# Mutating a minibinder against a Campylobacter jejuni glycosyltransferase

A binder that lies along an exposed β-strand has two chemical problems to solve. It must pair with backbone groups that would otherwise bond to water, and it must accommodate the side chains around them. The site on this target, a glycosyltransferase family 2 protein from Campylobacter jejuni, was a largely hydrophobic strand flanked by a helix and by loops of mixed polarity.

Target sequence, which may be a single domain of the protein: MVMQQPLVSVIIPIYNVEKYLRECLDSVVNQTLREIEIILINDGSTDNCGKICDEYAAKDKRIIVIHKENAGLGAAYNSG

Starting minibinder, 85 residues long: QSAAERLFRLARAEGFEAERASEPAAALIEEARRLNREAGEALSPESWAMLVRVRFESGEVANFLVTPRRLSEFLRNVEEVLRSQ

Modelled complex:
């Protein structure tokens, strides 16, 4: 069977919000709509946001983390 | 009255910023990045923004700017619209 592609994506830009990031991510991962893709864009955080994003992605296969400061603009140019 | 049009109209009526696939989702992502950086010092969950992208059976794509506080409400509307397409 063709794997069902998620119809809904939640994309979250994240910058230096470590104090409540876990609360936000918990609310997203616990939505009653289970078939979602979750894309976390760590927008050059200097606090623990990047580590927190990676921790959540390790526990939930729907989560994809993009660390922009490591990729700069290079990753975007590769796609197009 | 496509499913995409119904959701788009509902979102606009409830005050969500929205754009259809005819514009790059990147513009809404950049707006969310700006809002989240500007809200950092006085940050509250109500002011944070995220993008919800919905793909319809028609192949249309719609993008919505949503706050975490309203996410559950918005996703219930999305479920209803997708179920009825």
């Amino acid at each position: 069977m063709v794997m069902q592609q998620p119809l809904v994506s939640v994309i979250i830009p994240i910058y230096n919000v470590e104090k409540y990031l876990r609360e936000c991510l918990d609310s997203v991962v616990n939505q009653t709509l289970r078939e979602i893709e979750i894309i976390l864009i760590n927008d050059g955080s200097t606090d623990n946001c990047g580590k927190i994003c990676d921790e959540y992605a390790a526990k939930d296969k729907r989560i994809i983390v993009i660390h922009k400061e490591n990729a700069g603009l290079g990753a975007a140019y590769n796609s197009g | 009255q496509s499913a995409a049009e119904r959701l788009f109209r509902l979102a606009r009526a409830e005050g969500f910023e929205a754009e259809r696939a005819s514009e790059p989702a990147a513009a809404l992502i950049e707006e969310a990045r700006r809002l989240n950086r500007e809200a950092g010092e006085a940050l509250s969950p109500e002011s944070w923004a995220m993008l919800v992208r919905v793909r319809f059976e028609s192949g249309e794509v719609a993008n919505f700017l949503v706050t975490p506080r309203r996410l559950s409400e918005f996703l219930r509307n999305v479920e209803e619209v997708l179920r009825s397409q």

The starting binder paired its second strand with the target strand and laid its second and third helices on the neighboring surface. Each mutant was made from the best design so far, called the parent, and compared with it. All structures and all changes in binding came from computation, and none was checked by experiment.

## M50Y/V52N

Both mutations fell in the binder's second strand, where M50 rested against target I12 and V52 only grazed target V8 and S9. The modelled interaction got weaker, and the starting design remained the parent.

Y50 still met target I12, and N52 made marginal contact with target V8, S9 and V10. Binder V54 gained contact with target V8, but binder W48 and R55 lost their packing against target Y20 and L7, respectively. Asparagine is more polar than valine and less suited to a strand, a possible cost, although this pair alone could not separate the two mutations.

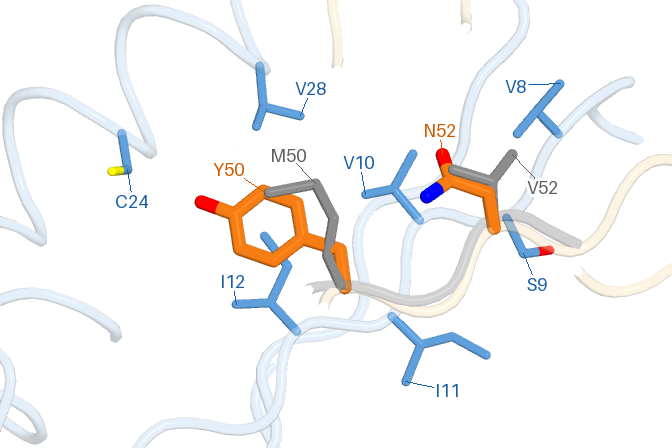
M50Y/V52N, with old side chains in gray, new ones in orange, and target V8, S9, V10, I11, I12, C24 and V28 in blue. Only one of the repeated predictions is pictured each time, with dashes for its possible hydrogen bonds; the description keeps to bonds found in a majority of the models.

## M50Y

Here tyrosine alone replaced the methionine lying against target I12. Predicted binding was essentially unchanged, so the parent was kept.

The ring reached target V10 and V28 as well as I12. However, binder I29 and L43 lost contact with target I11 and V17, and binder W48 lost its hydrogen bond to the backbone of target P13. Gains and losses may have cancelled. The result also suggested that V52N, alone or together with the tyrosine, had weakened the preceding mutant.

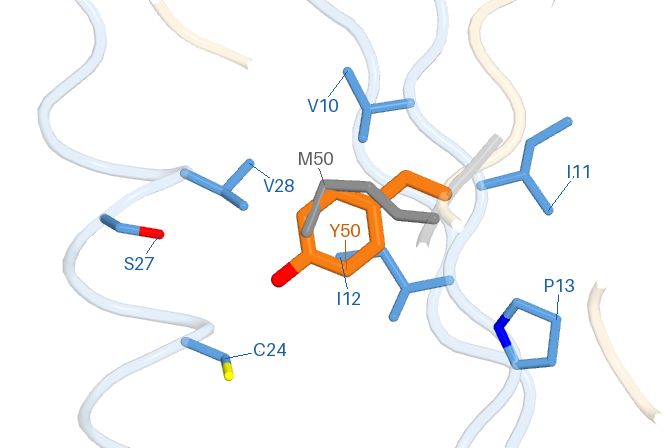
M50Y among target V10, I12, C24 and V28.

## A32F

A32, in the binder's second helix, only brushed target P13 and was changed to phenylalanine. The substitution was computed to be neutral and was not carried forward.

The much larger side chain still made only glancing contact with that proline. Binder R37 gained packing against target D43, while binder R33 lost it against target P13. The ring apparently found little surface to bury.

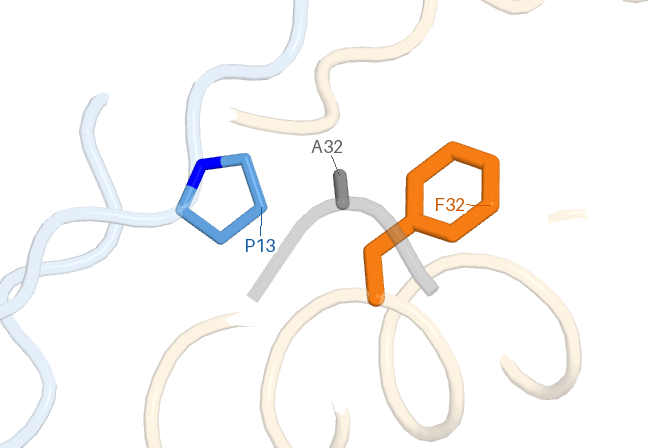
A32F beside target P13.

## A32G

The same alanine, at the edge of target P13, was replaced by glycine. The modelled interaction held steady, and the parent stayed.

G32 remained marginally in touch with the proline, and no other contact changed. Since neither adding a ring nor removing the methyl group mattered, this side chain probably contributed little.

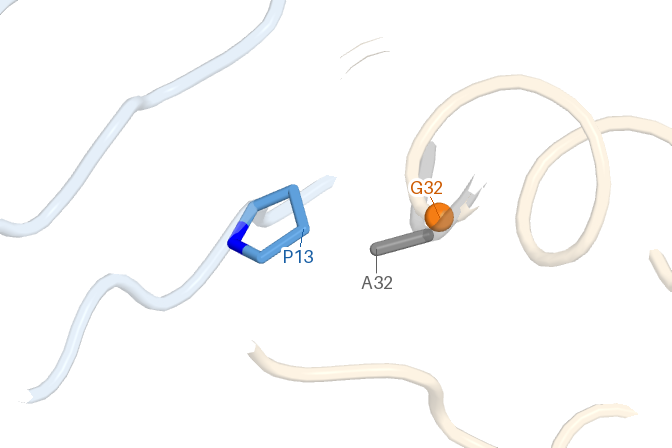
A32G beside target P13.

## R53N

Binder R53, in the second strand, made a backbone-to-backbone hydrogen bond with target S9. Changing it to asparagine had no appreciable effect on predicted binding, and arginine was retained.

N53 made the same bond. A main-chain hydrogen bond needs no particular side chain as long as the strand holds its shape, which likely explained the tolerance.

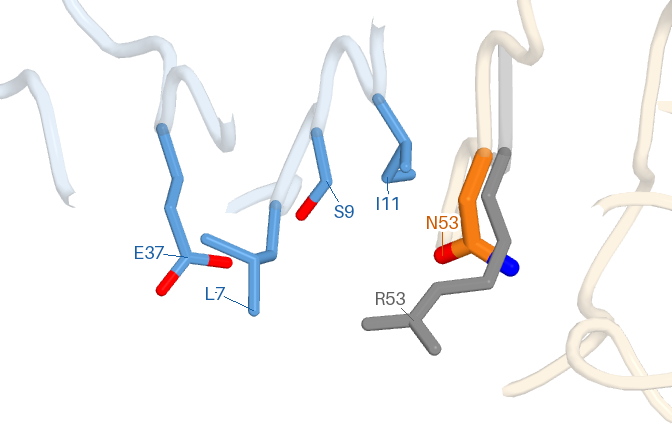
R53N with target L7, S9, I11 and E37.

## E79L

In the binder's third helix, leucine replaced E79, which leaned on target L33. The modelled interaction was neither stronger nor weaker, and the mutant was set aside.

L79 kept that contact. Farther away, binder P45 met target E23, binder L43 left target V17, and binder R37 lost both its contact with target Y15 and its hydrogen bond to the target D43 backbone. The nonpolar stem of glutamate may already have supplied what the neighboring leucine could use.

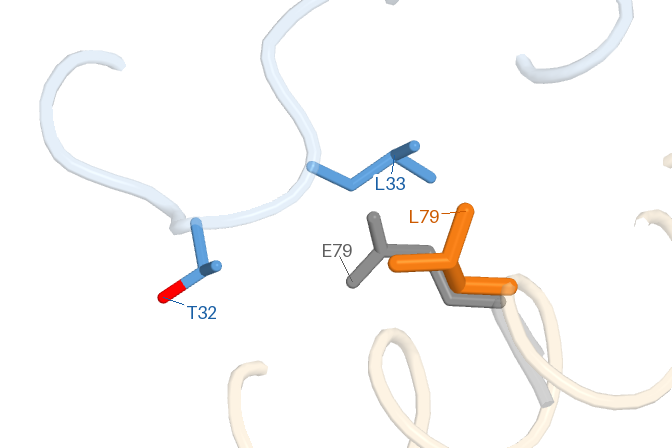
E79L near target T32 and L33.

## R53V

Valine was placed at binder position 53, where arginine had been paired through its backbone with target S9. The mutant was predicted to bind about as well as the parent and did not replace it.

The backbone bond persisted. Binder R55 gained a hydrogen bond to target S9, and binder E79 touched target T32 and bonded to the backbone of target L33. Valine generally suits strands, but neither that preference nor the added contacts brought a computed benefit.

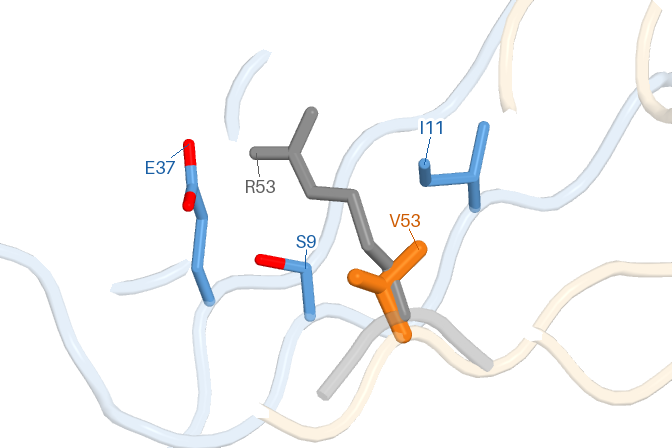
R53V with target S9, I11 and E37.

## P68K

Binder P68, early in the third helix, sat against target C24 and was changed to lysine. The modelled interaction got stronger, and this mutant became the parent.

The lysine lay against both C24 and S27 of the target helix, and binder P45 gained contact with target E23. Binder I29 left target I11, and binder R37 lost its salt bridge and hydrogen bond with target D43. Removing the rigid proline may have let the binder settle differently against the target helix, so the gain did not necessarily depend on lysine's own contacts.

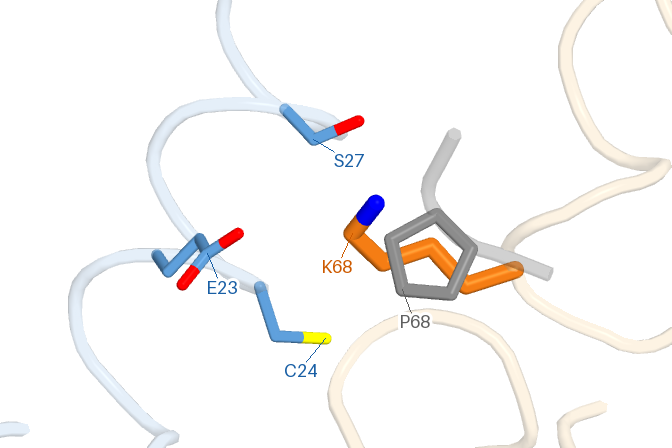
P68K facing target E23, C24 and S27.

## W48F/M50Y

In the new parent, binder loop residue W48 touched target I12, I14, V17, Y20, L21 and C24 and hydrogen-bonded to the backbone of target P13. Binder M50 touched target I12. Replacing them with phenylalanine and tyrosine was computed to be favorable, and both mutations were carried forward alongside P68K.

F48 kept only target I12 and C24. Y50 spread across target V10, I12, C24 and V28 and hydrogen-bonded to the C24 backbone. Binder A32 and N36 engaged target P13, by packing and by a hydrogen bond to its backbone, as binder I29 left it. Binder L51 gained packing against target I11.

Tyrosine plausibly suited the hydrophobic surface between the target's strand and helix, covering it with a ring while its hydroxyl found a polar partner. M50Y alone had been neutral in the starting design, so any benefit from it seemed to depend on W48F, P68K or both.

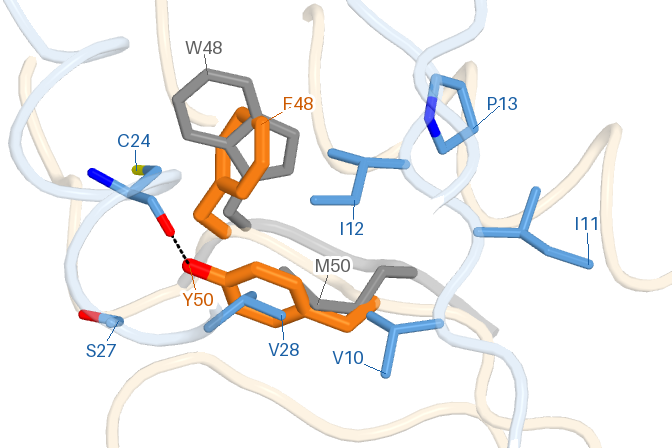
W48F/M50Y against target V10, I12, P13, C24 and V28.

## F48W/N77A

Tryptophan was restored at binder position 48, where phenylalanine touched target I12 and C24. At the same time alanine replaced N77, a third-helix residue with no lasting contact with the target. Predicted binding stayed level, and the parent was unchanged.

W48 added target V17 to those contacts, while A77 stayed off the interface. Unless the two mutations offset each other, either aromatic residue served beside Y50, which argued against the smaller ring as the sole source of the previous gain.

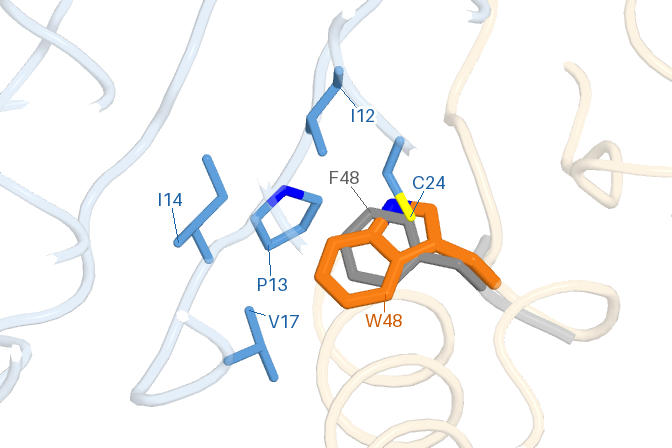
F48W with target I12, P13, I14, V17 and C24.

## Y50P/R53H

Proline replaced binder Y50, which covered target V10, I12, C24 and V28 and bonded to the C24 backbone. Histidine replaced binder R53, which lay against target S9 and paired with its backbone. The combination was computed to be unfavorable and was discarded.

P50 merely skimmed target V10, I11 and I12, whereas H53 kept the backbone bond. Binder L71 shifted from target V28 to Q31, and binder L75 gained target L33. Proline was the likelier cause, since it removed the ring and fits poorly in strands, and position 53 had tolerated other residues. It was not tested alone, however.

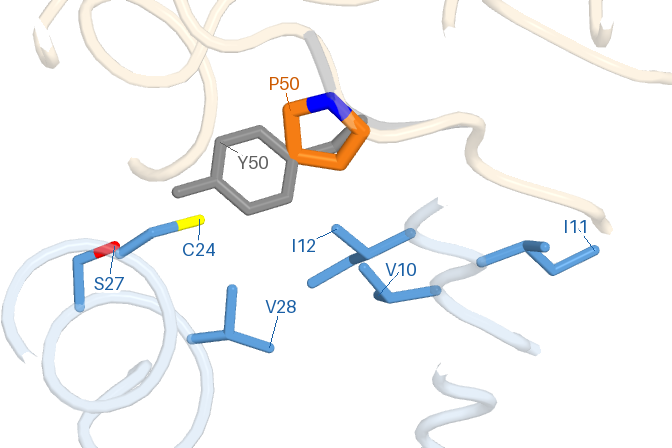
Y50P with target V10, I11, I12, C24, S27 and V28.

## L71I/E79D

Two conservative mutations were made in the binder's third helix, where L71 contacted target V28 and E79 contacted target L33. Together they left the modelled interaction much as it was, and neither was kept.

I71 lost target V28 and only brushed target S27 and Q31, while D79 still reached target L33. The leucine's contact therefore appeared dispensable, perhaps because binder Y50 also covered that valine.

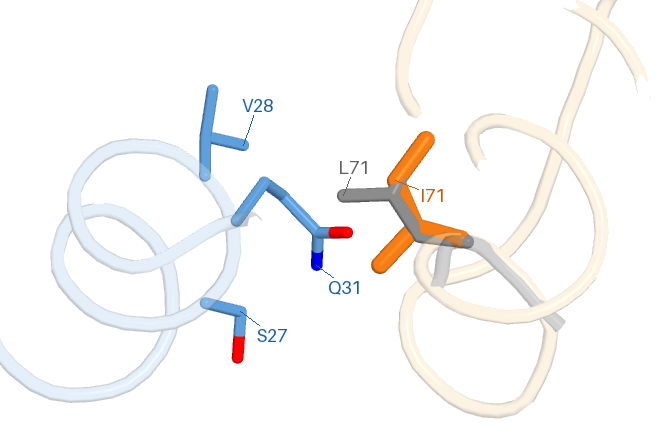
L71I near target S27, V28 and Q31.

## R37Y

R37, in the binder's second helix, rested on target Y15 in this parent. Tyrosine in its place was computed to make no real difference, so arginine stayed.

Y37 made only slight contact with target Y15. Aromatic rings need a suitable distance and angle to stack, and this position apparently did not provide them.

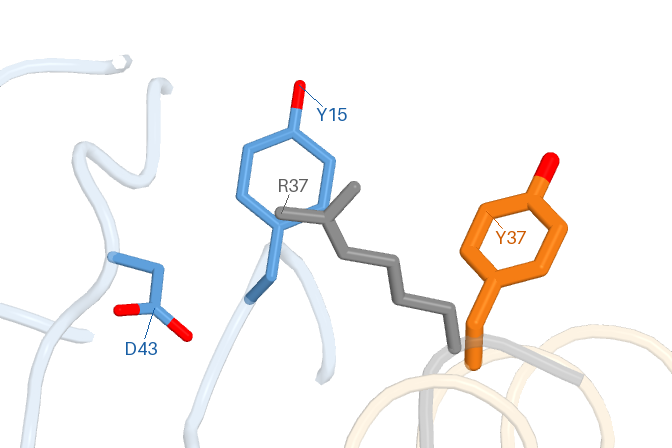
R37Y with target Y15 and D43.

## F48L/L51Y

Leucine replaced binder F48, which touched target I12 and C24. Tyrosine replaced binder L51, a strand residue that lay against target I11 and paired with its backbone. The modelled interaction got far weaker, and the parent was retained.

L48 lost target I12 and scarcely reached C24, and binder K68 lost contact with target S27. Y51 preserved both kinds of contact with target I11. This pointed to the loss of the aromatic ring at position 48, where phenylalanine and tryptophan had both served, though a penalty from the bulkier Y51 could not be excluded.

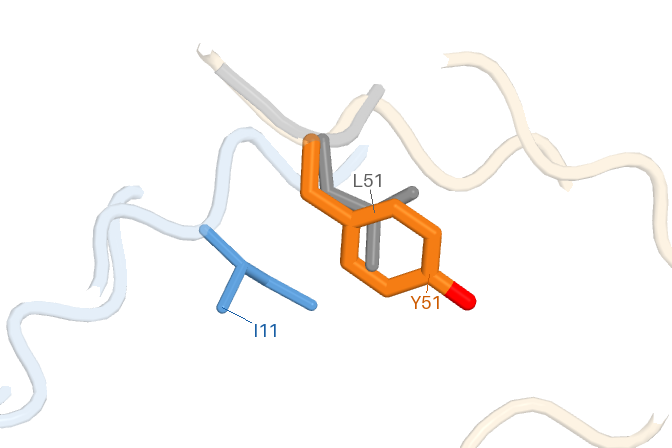
L51Y beside target I11.

## K68S

In this parent, binder K68 lay along target E23, C24 and S27 and formed a salt bridge with E23. Shortening it to serine left predicted binding about the same, and the lysine remained.

S68 had no persistent contact with the target. Binder Y50 lost its hydrogen bond to target C24 and binder L71 left target V28, but binder E46 was no longer near the like-charged target E23. That relief may have offset the losses. Alternatively, the benefit of P68K may have come mainly from removing proline.

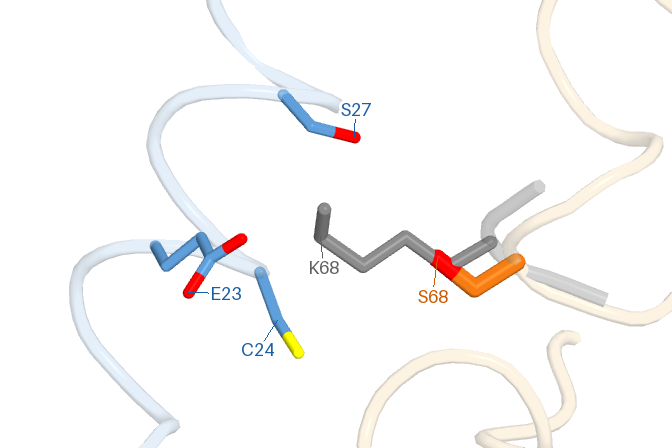
K68S in the binder, facing target E23, C24 and S27.

## I29L/R33Y

Both positions lay in the binder's second helix. I29 grazed target P13, while R33 contacted target P13 and D43, formed a salt bridge with D43 and sat near the target's own positively charged K68. The double mutation was computed to be neutral and was not adopted.

L29 met target P13 more fully, and Y33 kept contact with target P13 and D43. Binder L43 gained a backbone hydrogen bond to target Y20, and binder L71 reached target Q31. Removing arginine eliminated an attraction and a repulsion together, which may have balanced.

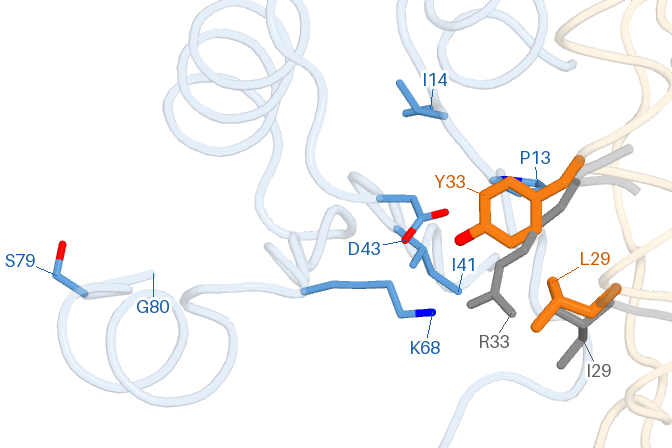
I29L/R33Y with target P13, I14, I41, D43 and K68.

## P45L

Binder loop residue P45, which touched target Y20 and E23, was changed to leucine. No clear shift in the modelled interaction followed, and the parent stood.

L45 kept target Y20 but lost E23. Neither the latter contact nor proline's rigidity seemed essential here.

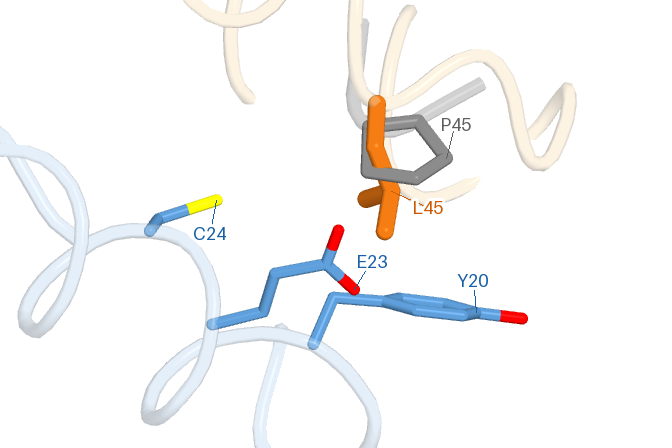
P45L near target Y20, E23 and C24.

## L43Q

In the same binder loop, glutamine replaced L43, which lay against target Y20. Predicted binding was comparable to the parent's, and leucine was kept.

Q43 still contacted that tyrosine, and binder E46 was no longer close to target E23. Tolerance of a polar amide suggested a partly exposed position at the rim of the interface.

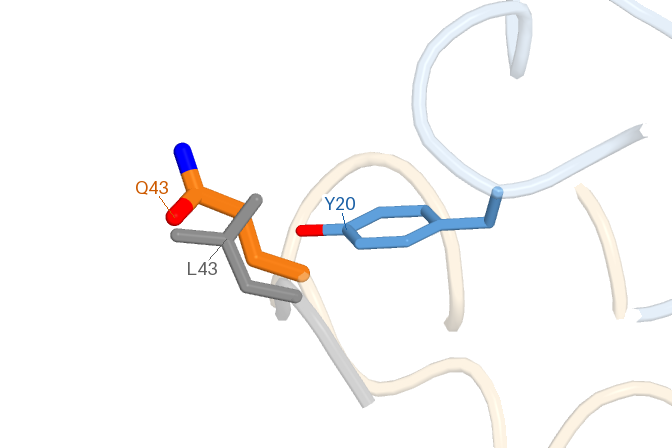
L43Q beside target Y20.

## W48F/M50Y/P68K and the preferences of the site

The best design overall carried W48F/M50Y/P68K. Its modelled interaction was stronger than the starting design's, and its interface was predicted with confidence.

Final sequence: QSAAERLFRLARAEGFEAERASEPAAALIEEARRLNREAGEALSPESFAYLVRVRFESGEVANFLVTKRRLSEFLRNVEEVLRSQ

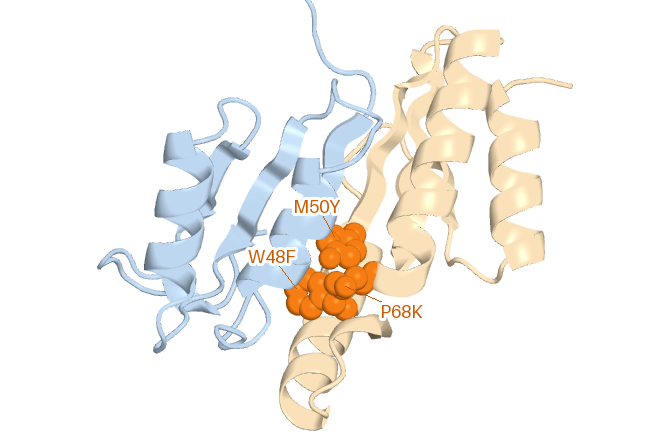
The whole final complex, with the target in pale blue, the binder in pale orange and the W48F/M50Y/P68K side chains as orange spheres.

The predictions favored a binder that paired with the target strand and covered the adjacent hydrophobic surface with aromatic rings. Binder positions 51, 53 and 55 supplied backbone hydrogen bonds to target I11, S9 and L7, and the side chain at 53 could vary. Phenylalanine or tryptophan at binder position 48 covered target I12 and C24. Tyrosine at 50 spanned the target's strand and helix, although it was favorable only in combination. At binder position 68, lysine was preferred to proline, and serine later did about as well as lysine.

Around this core, substitutions at binder positions 29, 32, 33, 37, 43, 45, 71 and 79 changed predicted binding little, and extra bulk or hydrophobicity earned nothing. The changes to avoid, each inferred from a double mutant, were asparagine at 52, proline at 50 and, above all, leucine at 48 combined with tyrosine at 51.